Improving a minibinder against a DUF306 protein

The target is a DUF306 domain-containing protein from Pseudidiomarina taiwanensis, possibly just one domain of it. Its site combines helices, strand and loops, with hydrophobic side chains set among polar ones. Every structure and binding effect here is computed, and nothing has been measured.

Target sequence: MKLSLVSAVLVTTFSSHAALPPDRQNMRDLNVMISFINANERVAMSLETIDFSNYTIHFGGGCQAIFERKEVHRSAGWVGPAAPLEFARSTCKLD

Starting binder, 91 residues: DDDEIEWKRKSIEIQFRVFEMFEKQVKEKIEENPDFEDVIKKVNGIQAEFDKIEEEMEDEDLDAKELEKIEQRLMEIIVELFIILQELKKQ

In silico complex, binder last:
Amino acid sequence: MKLSLVSAVLVTTFSSHAALPPDRQNMRDLNVMISFINANERVAMSLETIDFSNYTIHFGGGCQAIFERKEVHRSAGWVGPAAPLEFARSTCKLD
Amino acid sequence: DDDEIEWKRKSIEIQFRVFEMFEKQVKEKIEENPDFEDVIKKVNGIQAEFDKIEEEMEDEDLDAKELEKIEQRLMEIIVELFIILQELKKQ
């Protein structure tokens, strides 16, 4: 009987795909923060941590570069991507 | 051109450090709760791809298109590792 094998394969195939393409928003967010690090040598040379839960780069032994989403105008029914991250401020000098 | 290649290599080196930061955090979480066999298997696959990328970067003759493809592959595994880390933090 082949019915039980087909059922098991279908369930496993649909439920086990954990490596689906991530949210393109995560990819863009990471690229923004990495581009910032690449553009700011002090940050690059003293990089400690990237906190993706609050979009903060920790560098220089207690310094933070903070990113925020800039609100954009949206029509009713807009379902496009979230606003891009932008560098907001640093708690230390970047040069 | 040569300036583009230099910038791509520098960007990839920074991304290596970002990968290693996420990898360290994921491994610490796995040590706290080793019951996640599927997560460990994914992390091992991600590590294998990272090691392959590191080996490919030893080629000093890579052109800008090759470096761009490598950078894209590297960004993908960094995002995968970040997603895994967020799943583990929910515990």

On the binder's first helix, I14, Q15 and V18 cover target I34, I37, N38 and I50, while M21 lies along target L47 to T49 and R17 hydrogen-bonds to the target backbone. On its third helix, M75, I78, V79 and F82 cover the patch around target M27, L30 and F52. Each step changes the best design so far and is judged against it.

Would K10R+I14V strengthen the grip? In the first helix, K10 grazes target N38, and I14 rests on target I37 and N38. No, predicted binding stays roughly where it was, and we keep neither. R10 forms a salt bridge with target E41, but V14 retains only target I37, so gain and loss may cancel.

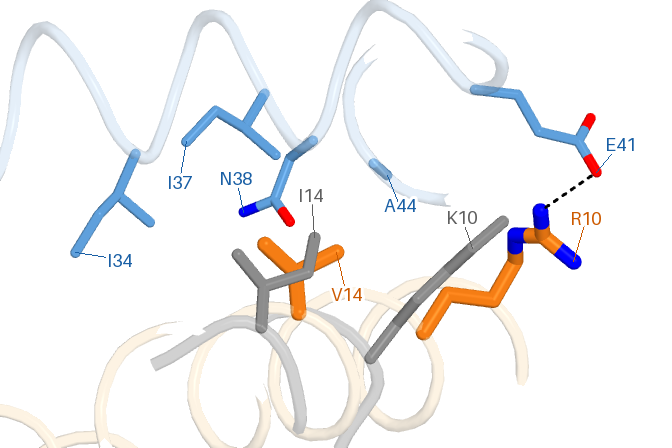
K10R+I14V near target I37, N38 and E41, with old side chains gray, new ones orange and target residues blue. Throughout, dashed lines are the polar contacts of just the one model drawn; the discussion ignores those that don't recur across predictions.

Is I78T, where the third helix meets target L30, deleterious? No, it is predicted to be advantageous, and we keep it. T78 still meets that leucine, while binder W7 gains contact with target N38 and binder I14 with target I34. Perhaps the smaller side chain lets the first helix settle closer.

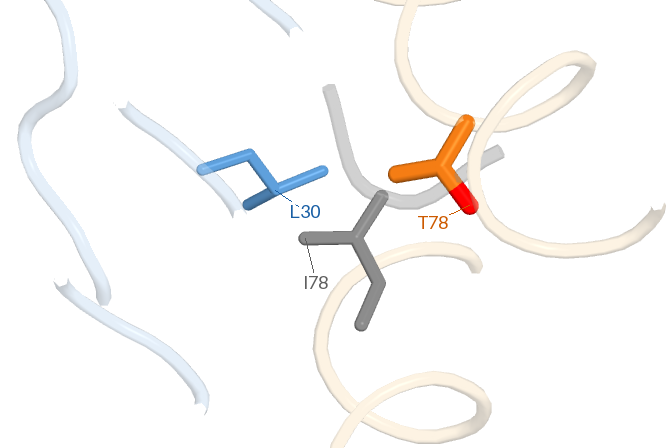
I78T beside target L30.

Does M75R cost us anything, given that this methionine lies against target M27 and N31? Yes, predicted binding falls, so M75 stays. The variant cannot be placed reliably, though a charge may be awkward on this partly hydrophobic patch.

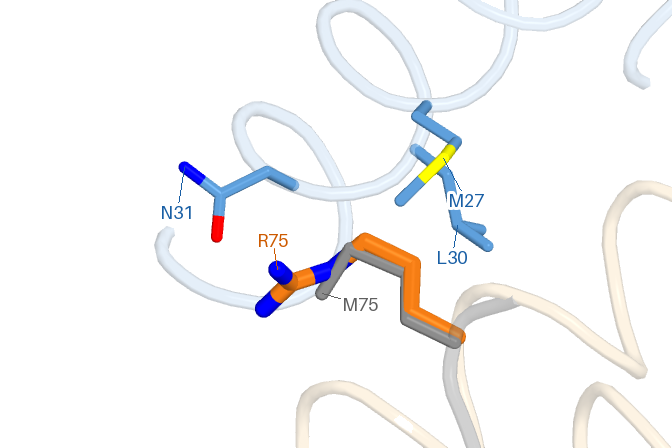
M75R laid onto the earlier pose, with target M27, L30 and N31.

How does I83M compare, replacing a third-helix contact with target D23? It probably matches the best design so far, and is set aside. Methionine only brushes target N26, suggesting an undemanding edge position.

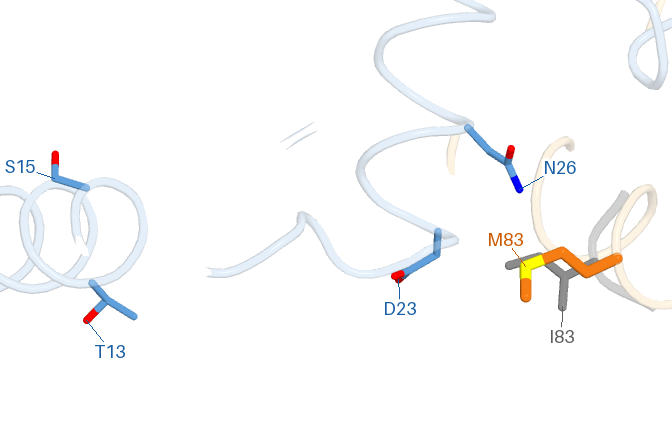
I83M near target D23 and N26.

Tighter or looser after D38R, at a second-helix position with no lasting target contact? Neither, really, in the prediction, so D38 stays. Arginine finds no steady partner either, which may explain why reversing the charge matters so little.

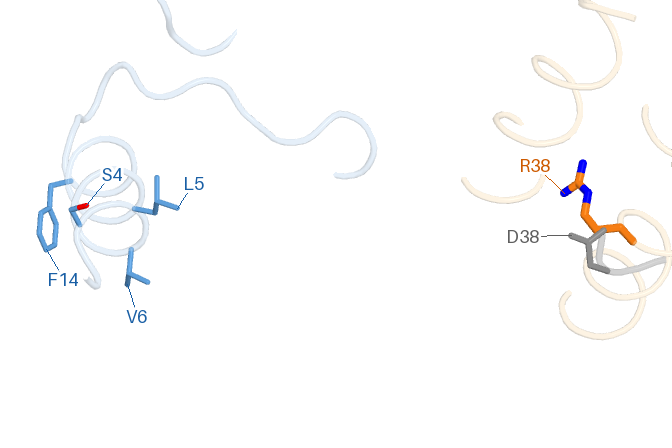
D38R with target S4, L5, V6 and F14.

Is complex formation favoured or disfavoured by R17A+E87K? R17 hydrogen-bonds to the backbone of target A44 and L47, while E87, in the third helix, has no regular target partner. It is predicted to be strongly disfavoured, and we drop both. No reliable arrangement emerges. Losing arginine's reach and bonds is a plausible cause, but the two changes cannot be separated.

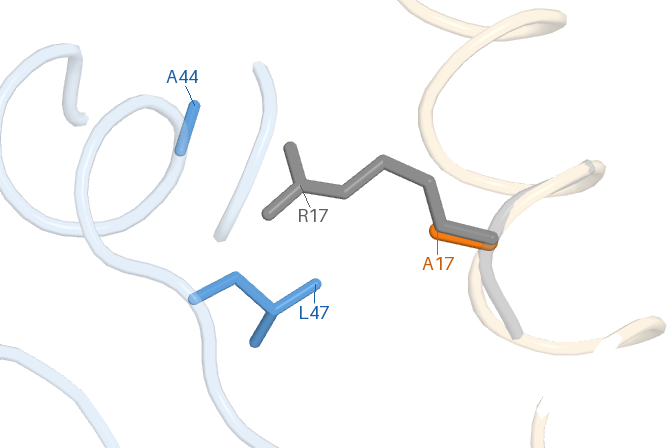
R17A laid onto the earlier pose, with target A44 and L47.

Would Q15E strengthen the grip where glutamine just reaches target I34? No, it weakens the predicted grip and is discarded. Its placement is uncertain, but a carboxylate beside isoleucine would probably shed water with nothing to compensate.

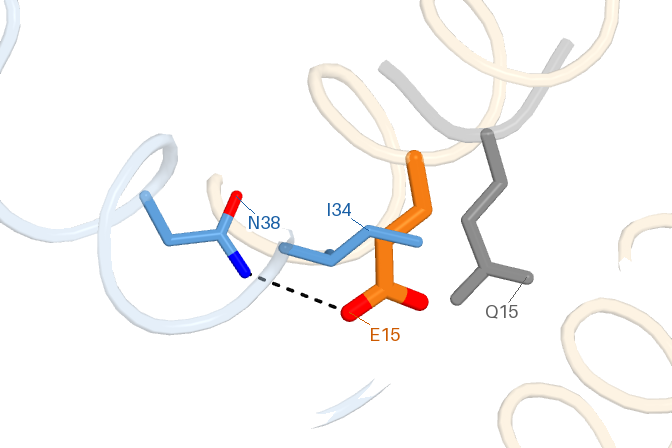
Q15E near target I34 and N38.

Is Q15T, at that same light contact with target I34, deleterious? No, the computed advantage is large, and it joins I78T. T15 itself still only skims the isoleucine, but binder M75 gains target L30, and binder Q86 hydrogen-bonds to target S53. A short, uncharged side chain may let the whole binder seat better.

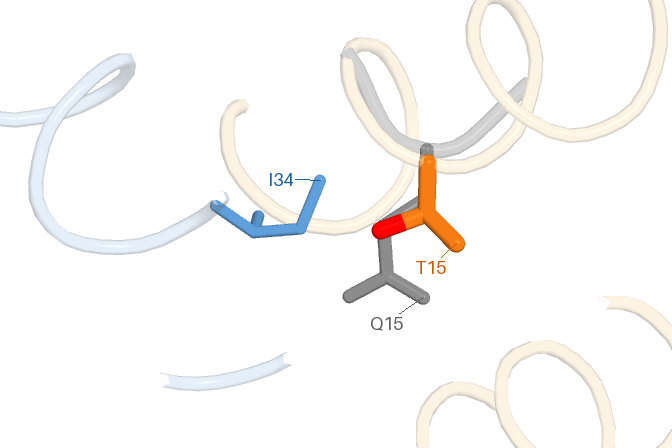
Q15T beside target I34.

Does W7T+K10R cost us anything? In the first helix, W7 covers target N38 and A39 and bonds to that asparagine through its backbone, while K10 grazes it. Yes, much predicted binding is lost, and we keep neither. R10 hydrogen-bonds to target N38, but T7 hardly reaches it. The new bonds may not repay the loss of tryptophan's broad surface.

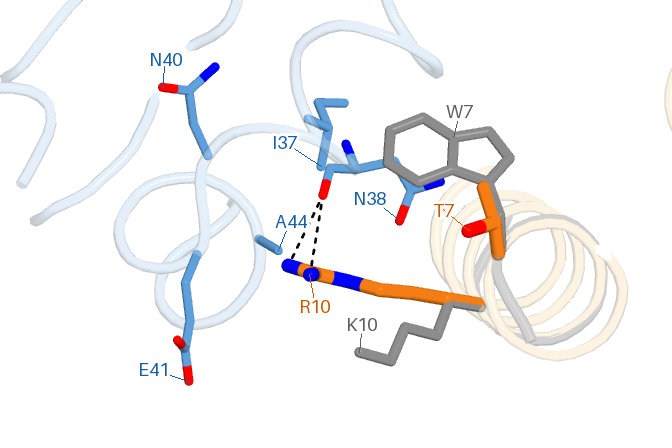
W7T+K10R near target N38 and E41, with the old binder laid onto the new pose.

How does M75R compare now that methionine touches target M27, L30 and N31? It probably underperforms by a wide margin, and is rejected. Arginine keeps those neighbours and hydrogen-bonds to target N31, while binder Q86 loses its bond to target S53. These contacts do not readily explain so large a drop.

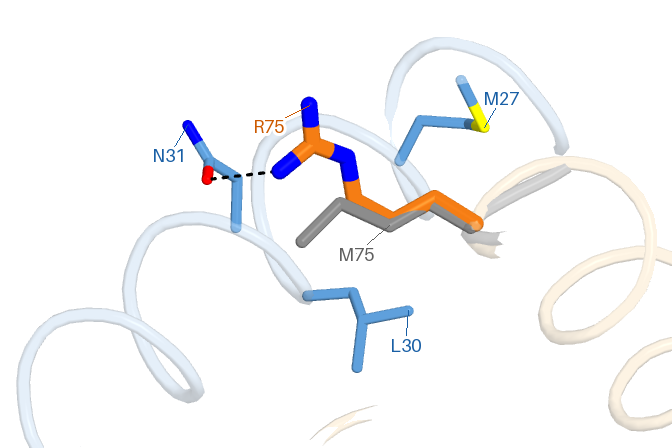
M75R near target M27, L30 and N31, with the old binder overlaid on the new pose.

Tighter or looser after K89L, where the end of the third helix brushes target S53? Looser, by prediction, so K89 stays. Leucine makes no steady contact, the binder shifts, and its V18 and Q86 lose target I34 and S53 respectively. This edge may suit a polar side chain better.

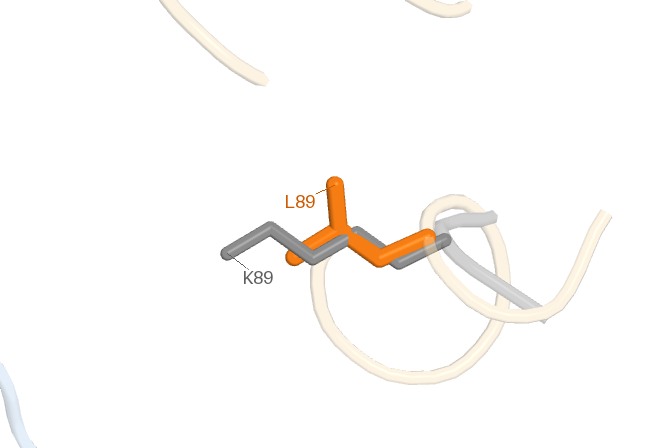
K89L, with the old binder laid onto the new pose.

Is complex formation favoured or disfavoured by K10R alone, where lysine grazes target N38? Neither, the prediction says, and K10 stays. Arginine adds a hydrogen bond to that asparagine without evident benefit. This points to W7T as the likely source of harm in the earlier pair.

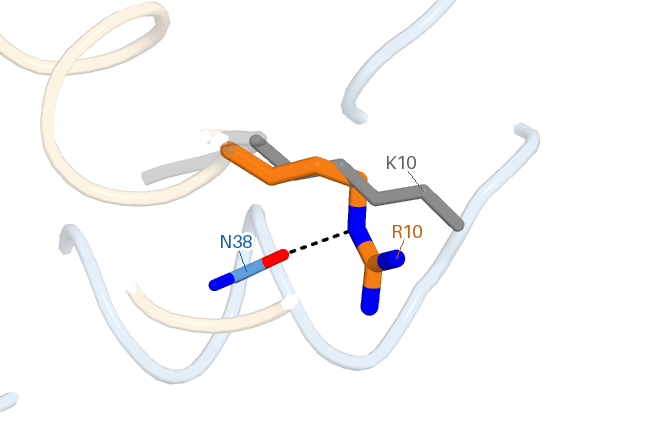
K10R beside target N38.

Would I83M strengthen the grip now that isoleucine only skims target N26? No, modelled binding stays about level, and I83 remains. Methionine makes the same faint contact, again suggesting a tolerant position.

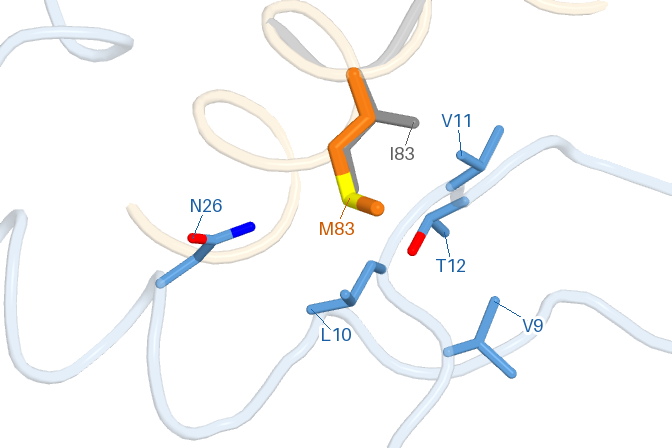
I83M near target V9 to T12 and N26, with the old binder overlaid on the new pose.

Is E76K deleterious, where the third helix leans on target M27? No, it is predicted to be neutral, and we leave it behind. Lysine leans there too, perhaps because the contact uses the side chain's carbon stem regardless of charge. Binder Q86 loses its bond to target S53, so that bond appears dispensable.

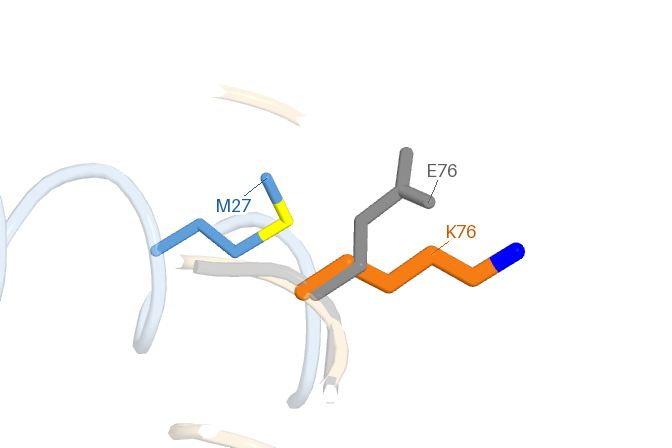
E76K beside target M27.

Does M21I+F82I cost us anything? M21 lies along target L47, E48 and T49, and F82 sits against target F52. No, it gains predicted binding, and we carry both forward. I21 retains target L47 and T49, while I82 reaches target L30 as well as F52. Binder S11 and Q25 gain hydrogen bonds to target N38 and T49 respectively, although binder W7 loses its contacts. Compact, branched side chains may allow a closer fit, but neither change can take the credit alone.

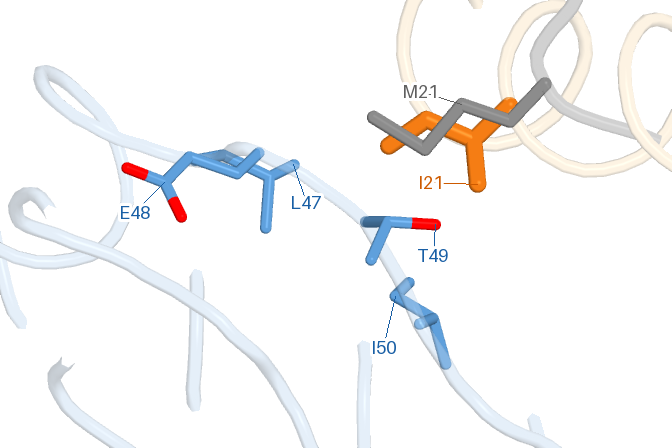
M21I near target L47, E48, T49 and I50.

How does M75R compare in this setting, where methionine touches target M27, L30, N31 and I34? It probably matches the best design so far, and is not adopted. Arginine rests on target M27 and I34 and hydrogen-bonds to N31. The adjusted interface seems to accommodate a change that earlier ones did not.

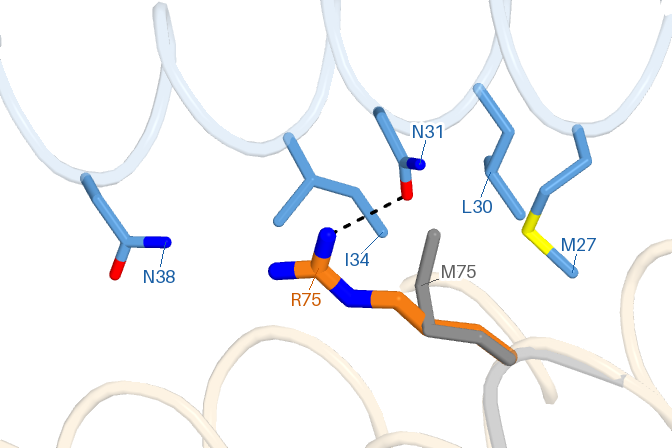
M75R near target M27, L30, N31 and I34, with the old binder laid onto the new pose.

Tighter or looser after M75Q, on that same patch? Neither, really, as computed, so M75 remains. Glutamine keeps target M27 and hydrogen-bonds to target N31, which may offset the hydrophobic contact it gives up.

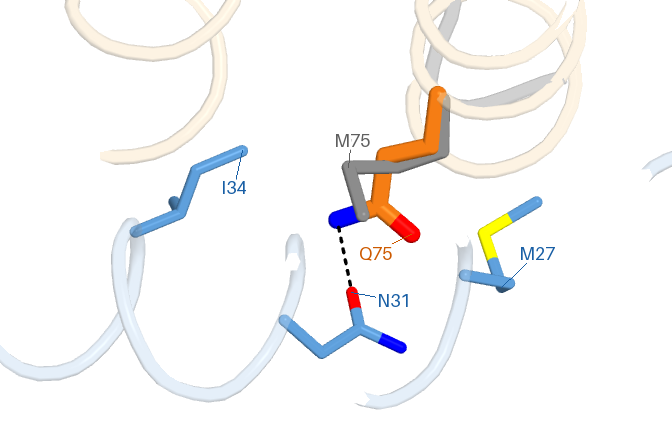
M75Q near target M27, N31 and I34, with the old binder overlaid on the new pose.

Is complex formation favoured or disfavoured by R17M, where arginine bonds to the backbone of target L47? Neither; formation is predicted to be unaffected, and R17 stays. Methionine lies against that leucine instead, suggesting that a long side chain can serve here without the charge.

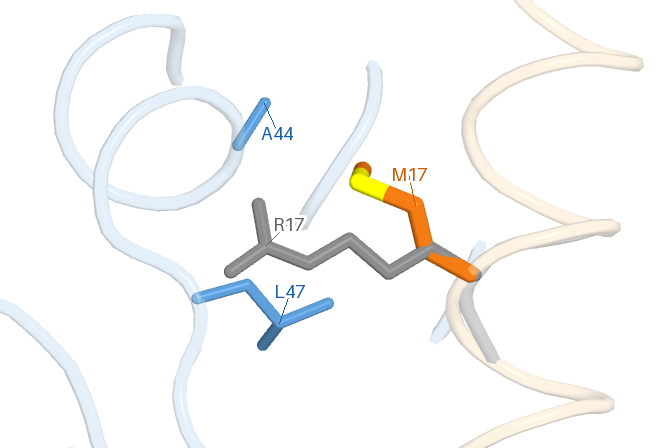
R17M near target A44 and L47, with the old binder laid onto the new pose.

Would L74A strengthen the grip, from a third-helix position with no persistent target contact? No, expected binding is about the same, and L74 stays. Alanine also makes no steady contact, consistent with a position outside the interface.

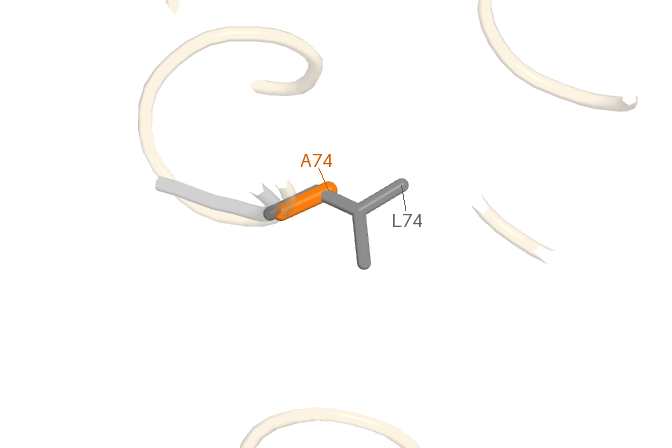
L74A in close-up.

The best design overall carries Q15T+M21I+I78T+F82I. It is predicted to bind far better than the start, with a confidently modelled interface.

Final sequence: DDDEIEWKRKSIEITFRVFEIFEKQVKEKIEENPDFEDVIKKVNGIQAEFDKIEEEMEDEDLDAKELEKIEQRLMEITVELIIILQELKKQ

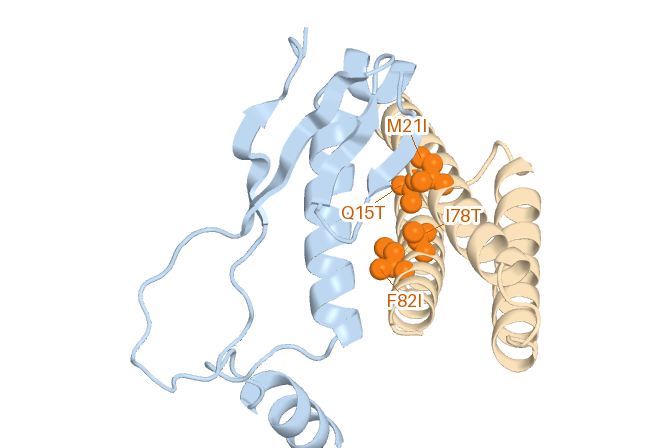
The final complex, with the target pale blue, the binder pale orange and side chains that differ from the start as orange spheres.

What, then, does this target want? The predictions favour two helices with a hydrophobic centre. On one, binder I14, V18, I21 and F22 cover target I34, I37, L47, I50 and F52. On the other, binder M75, T78, V79 and I82 cover target M27, L30 and F52. Around them, polar binder residues S11, R17, Q25 and Q86 hydrogen-bond to target N38, L47, T49 and N26 respectively.

The predicted gains come from compact side chains: threonine at binder positions 15 and 78, and isoleucine at 21 and 82 taken together. Position 17 accepts a long side chain, either arginine or methionine, and methionine is the dependable choice at 75, where arginine is at best neutral. The predictions argue against glutamate at 15, leucine at 89, the R17A+E87K pair and, probably, shrinking W7 while it touches the target. On the whole, they reward a better overall fit more than an isolated extra hydrogen bond.